Client: Which surface of the target does this minibinder cover? The target is a C-type lysozyme inhibitor domain-containing protein from Cyanophyceae.

Target sequence: MINNPGAILPESSDSGFIKCNNDEIAIPKNTPVTVLNGNGKRTYSAFINNSLSDITLVLEDKSKAAINKGIVLKPNGSFEITSINLYKGKVSVISAQNSRLSFVECSE

Starting binder: QPPISEYSPRRAAAIARMGLRVIRSAQEAAEEEPGKGLSRAEARANVLDMMREMYGPDFDEYLERAERQ

Consultant: Two binder helices cover a largely nonpolar patch of strands and loops with charged edges. All structures and outcomes here are computed, not measured.

Client: If A26K/E28K/E32L were built, would it be predicted to bind better than the starting design?

Consultant: Probably not; it would fall far short. Binder Glu28 pairs with target Lys62, so lysine there may turn attraction into repulsion. Binder Ala26, grazing target Thr31, and binder Glu32, near target Asp61, change too, so the blame is uncertain. No reliable complex emerges.

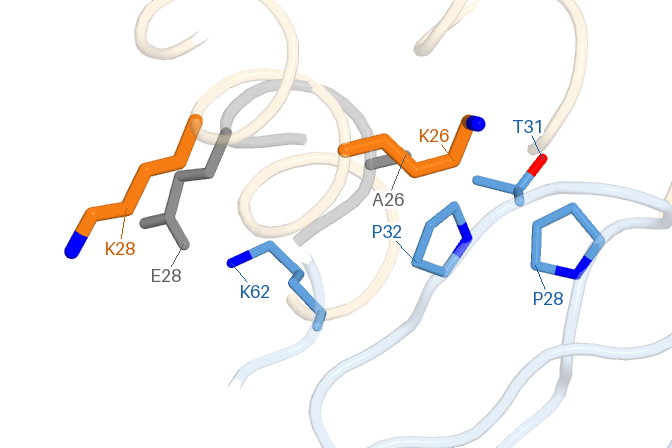
A26K/E28K on the earlier pose, with old side chains gray, new ones orange, and target Pro28, Thr31, Pro32 and Lys62 blue. Only one of the repeated predictions is pictured each time, with dashes for its possible hydrogen bonds; the discussion ignores those that don't recur across predictions.

Client: Would A66V compromise the binder's hold?

Consultant: Likely yes, severely. Ala66, in the binder's third helix, has no lasting target contact, so contacts don't explain why this mutant cannot be placed reliably.

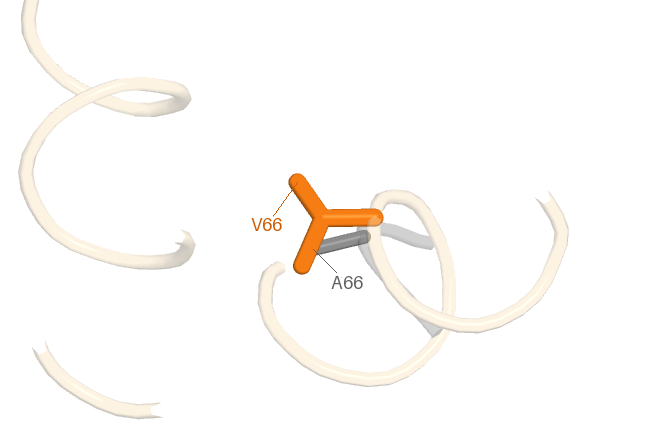
A66V, with no target residue close enough to draw.

Client: How does S5P/A66V compare with the start?

Consultant: It probably outperforms it, and becomes the working design. Neither position steadily touches the target, before or after. Binder Tyr55 gains packing against target Glu24, while Gln1 leaves target Arg100 and Ser25 loses its hydrogen bond to target Thr34. Proline may stiffen its loop, but why that would rescue A66V is unclear.

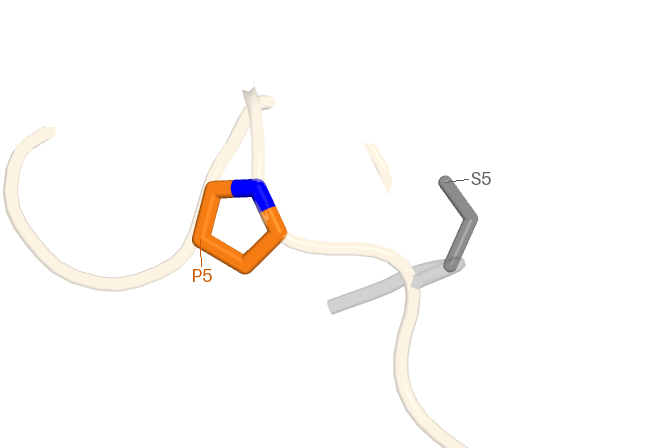
S5P, with the old binder laid onto the new pose and no target residue nearby.

Client: What does S25A/A29D/E32S do to binding?

Consultant: Predicted binding becomes stronger, and all three mutations are kept. Binder Ala29 rests against target Pro32, whereas Asp29 forms a salt bridge with target Lys62, which binder Glu28 releases. Positions 25 and 32 lose their contacts with target Val33 and Ser63. Elsewhere, binder Glu53 gains a hydrogen bond to target Asn98, and Tyr55 leaves target Glu24. The relocated charge may help, but no mutation is isolated.

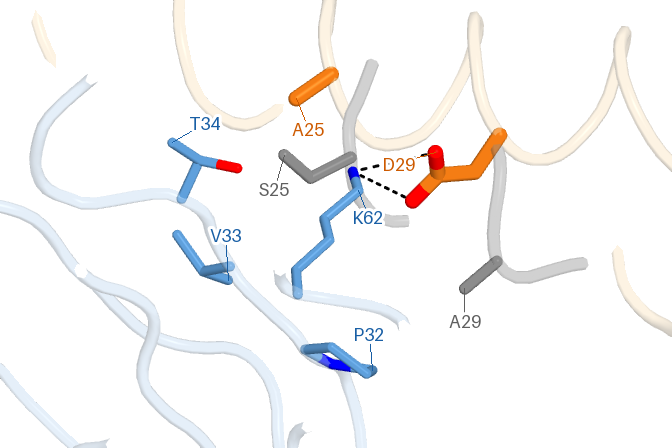
S25A/A29D with target Pro32, Val33, Thr34 and Lys62.

Client: Would an R21Y/M51E mutant beat the working design?

Consultant: Probably not; it would do far worse. Binder Arg21 pairs with target Asp23 and hydrogen-bonds to the target's Glu24 backbone, while Met51 brushes target Ala26. The mutant has no dependable placement. Tyrosine cannot form that salt bridge, and glutamate brings charge near a nonpolar spot; either could matter.

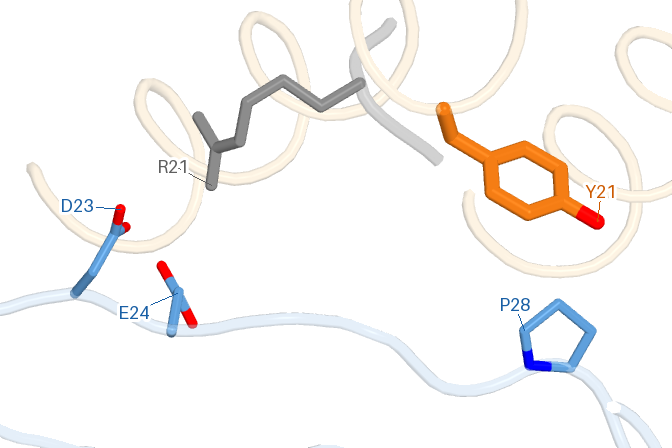
R21Y on the earlier pose, with target Asp23, Glu24 and Pro28.

Client: Would R11Q/N46G/V47K loosen the hold?

Consultant: Likely yes, drastically. Binder Arg11 forms a salt bridge with target Glu24, and binder Asn46 and Val47 skim target Pro28. No convincing complex remains. Plausible costs are the lost charge pair, a helix loosened by glycine, and lysine beside a nonpolar ring.

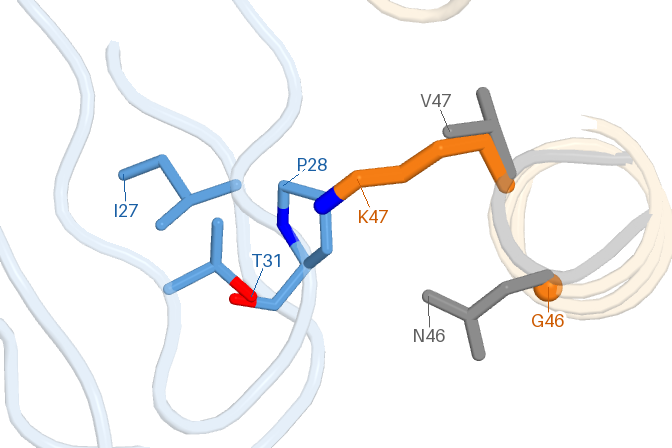
N46G/V47K on the earlier pose, with target Ile27, Pro28 and Thr31.

Client: Evaluate M50F/M54Q against the working design.

Consultant: It probably underperforms by a wide margin. In the binder's second helix, Met50 nestles against target Ala26, Ile27, Pro28 and Asn98, and Met54 against target Asn98, Ser99 and Arg100. A rigid ring and a polar amide may fit less well than flexible methionines, though the new contacts are unresolved.

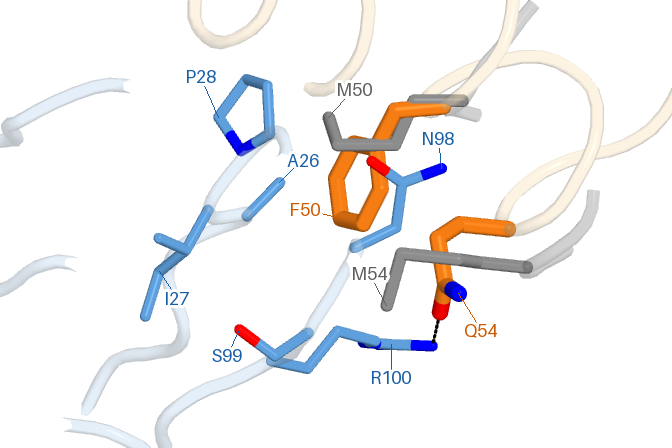
M50F/M54Q with target Ala26 to Pro28 and Asn98 to Arg100.

Client: What consequence does M54G have?

Consultant: Predicted binding becomes much weaker, with no settled pose. Glycine removes the side chain lying along target Asn98 to Arg100, which presumably costs packing and may destabilize the helix.

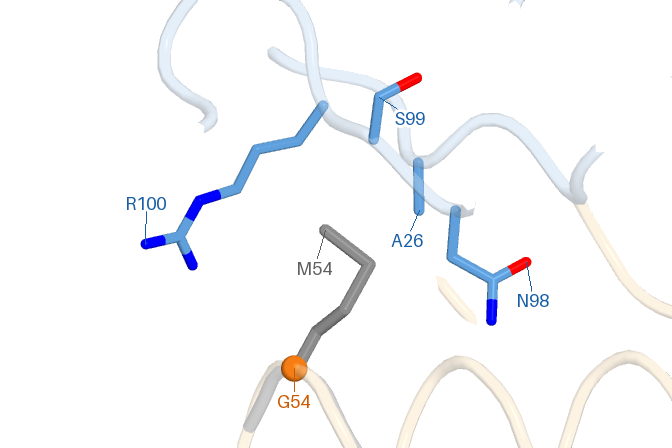
M54G on the earlier pose, with target Ala26, Asn98, Ser99 and Arg100.

Client: If built, would M18F/N46Y/Y55L be expected to beat the working design?

Consultant: Probably not; it would trail badly. Binder Met18 covers target Glu24 to Ala26, Asn46 grazes target Pro28, and Tyr55 leans on target Arg100. The new rings may crowd the interface while leucine offers less reach, but without a trustworthy pose that is inference.

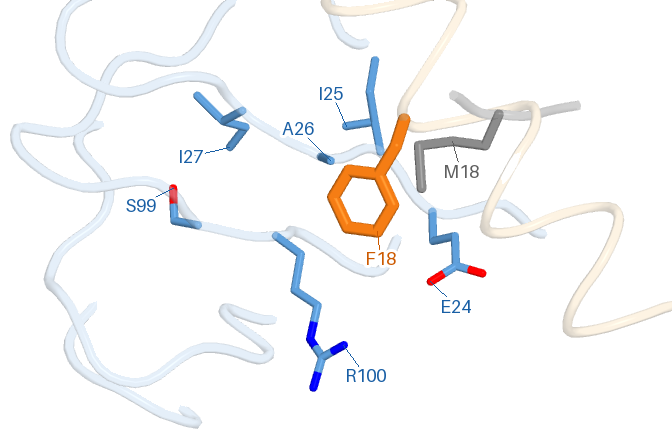
M18F on the earlier pose, with target Glu24 to Ile27, Ser99 and Arg100.

Client: Would M18F/D29N/E53R compromise the hold?

Consultant: Likely yes, greatly. Besides replacing binder Met18 again, it neutralizes Asp29, the partner of target Lys62, and reverses the charge of Glu53, which bonds to target Asn98. No clear binding mode survives. Phenylalanine at 18 is suspect but unproven.

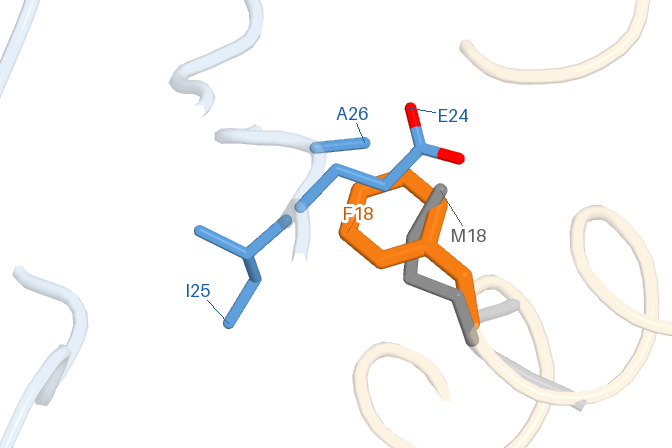
M18F on the earlier pose, with target Glu24, Ile25 and Ala26.

Client: How does M50Q measure up?

Consultant: It probably falls far below the working design. Glutamine is about methionine's size, yet the mutant docks unreliably. A polar amide seems ill suited to target Ala26, Ile27 and Pro28.

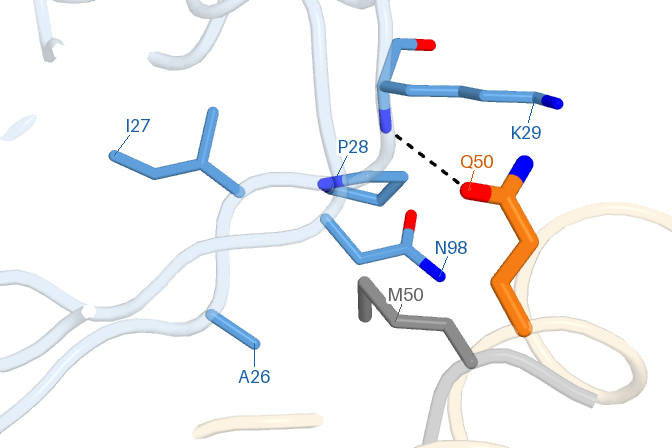
M50Q with target Ala26 to Lys29 and Asn98.

Client: What effect does M50F/M54R have?

Consultant: Binding is expected to weaken sharply. Both methionines covering target Ala26 to Pro28 and Asn98 to Arg100 are replaced, leaving no credible pose. Arginine may also be repelled by target Arg100, so phenylalanine's share remains unknown.

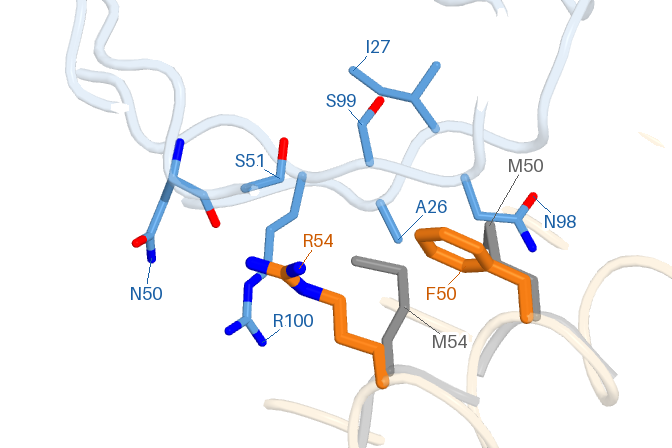
M50F/M54R on the earlier pose, with target residues including Ala26, Ile27 and Asn98 to Arg100.

Client: Would R21K beat the working design?

Consultant: Probably not; it would fall far short. Lysine only grazes target Asp23, losing arginine's salt bridge there and its hydrogen bond to the target's Glu24 backbone. Positive charge alone apparently cannot make up for lost contacts.

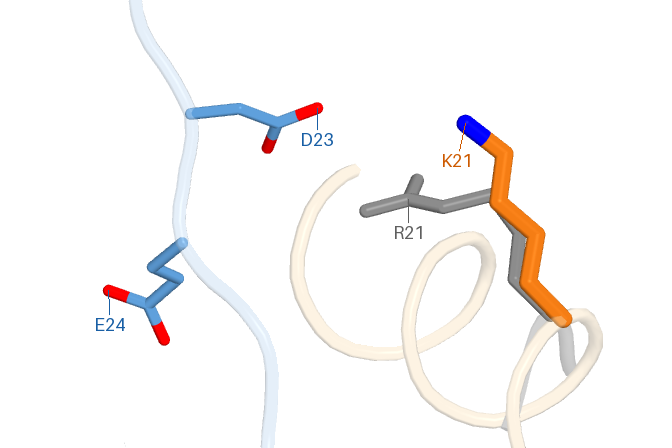
R21K with target Asp23 and Glu24.

Client: Would D29M/M50V weaken the grip?

Consultant: Likely yes, by a lot. Methionine cannot form a salt bridge with target Lys62, and short, branched valine may not span the target's Ala26 to Pro28 patch. The mutant's placement is uncertain, and either change could be responsible.

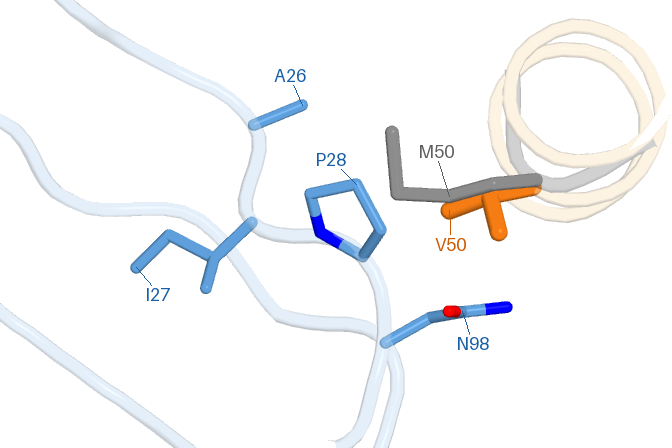
M50V on the earlier pose, with target Ala26, Ile27, Pro28 and Asn98.

Client: Evaluate M51Q.

Consultant: It probably underperforms the working design. Either side chain just brushes target Ala26, but the binder shifts. Its Arg11 switches from target Glu24 to Asp23, its Met18 trades target Glu24 and Ala26 for Asp23, and its Arg21 gains a hydrogen bond to the target's Thr34 backbone. Met51 may help position the helices.

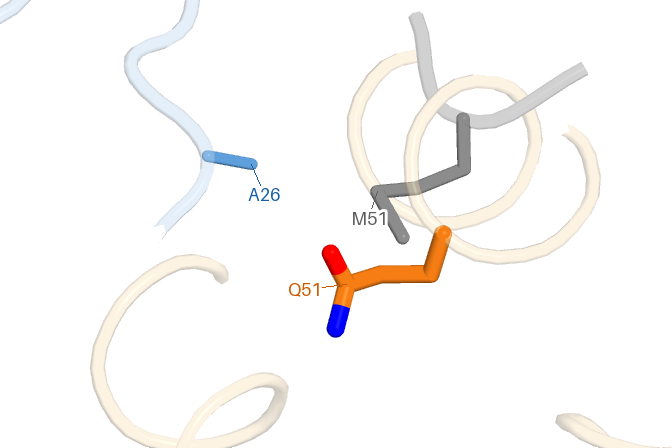
M51Q with target Ala26.

Client: What consequence does R21W have?

Consultant: Predicted binding becomes stronger, and the mutation is kept. In place of arginine's links to target Asp23 and Glu24, tryptophan lies against target Thr34 and hydrogen-bonds to its backbone. A broad ring bearing a donor seems to suit that strand. Binder Ala25 now meets target Val33, and Glu28 regains target Lys62 as Asp29 leaves it for target Pro32. Binder Met18 and Glu53 lose target Glu24 and Asn98, respectively.

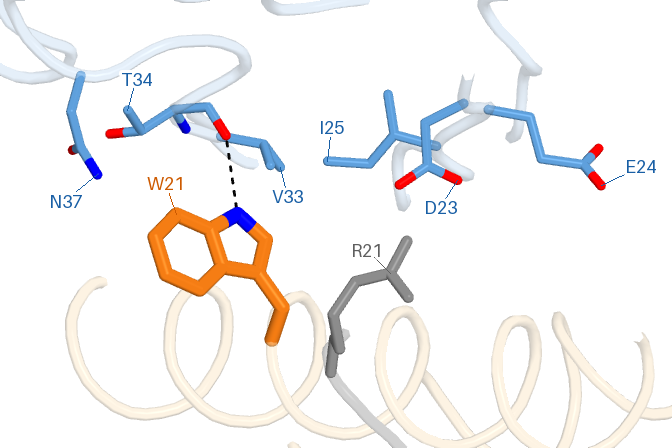
R21W with target Asp23 to Ile25, Val33, Thr34 and Asn37.

Client: Which design is best overall?

Consultant: S5P/R21W/S25A/A29D/E32S/A66V, which has a confidently modelled interface and is predicted to bind far better than the start: QPPIPEYSPRRAAAIARMGLWVIRAAQEDAESEPGKGLSRAEARANVLDMMREMYGPDFDEYLERVERQ

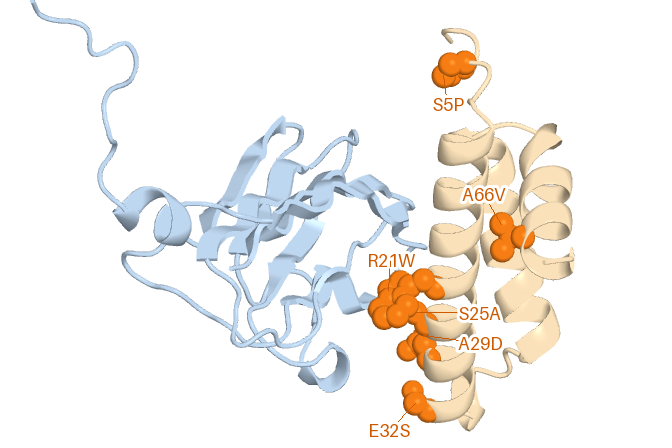
The final complex, target pale blue and binder pale orange, with changed side chains as orange spheres.

Client: What does this target want from a binder?

Consultant: The predictions favor a nonpolar center: binder Met18, Val22 and Met50 over target Ile25 to Pro28, and Met54 along target Asn98 to Arg100. Around it, they favor binder Trp21 against target Thr34, an acid at binder 28 or 29 for target Lys62, and binder Arg11 and Tyr55 beside target Glu24. They argue against glutamine at binder 50 or 51, glycine at 54 and lysine at 21. Phenylalanine at 18 or 50 also looks risky, though it appears only alongside other mutations.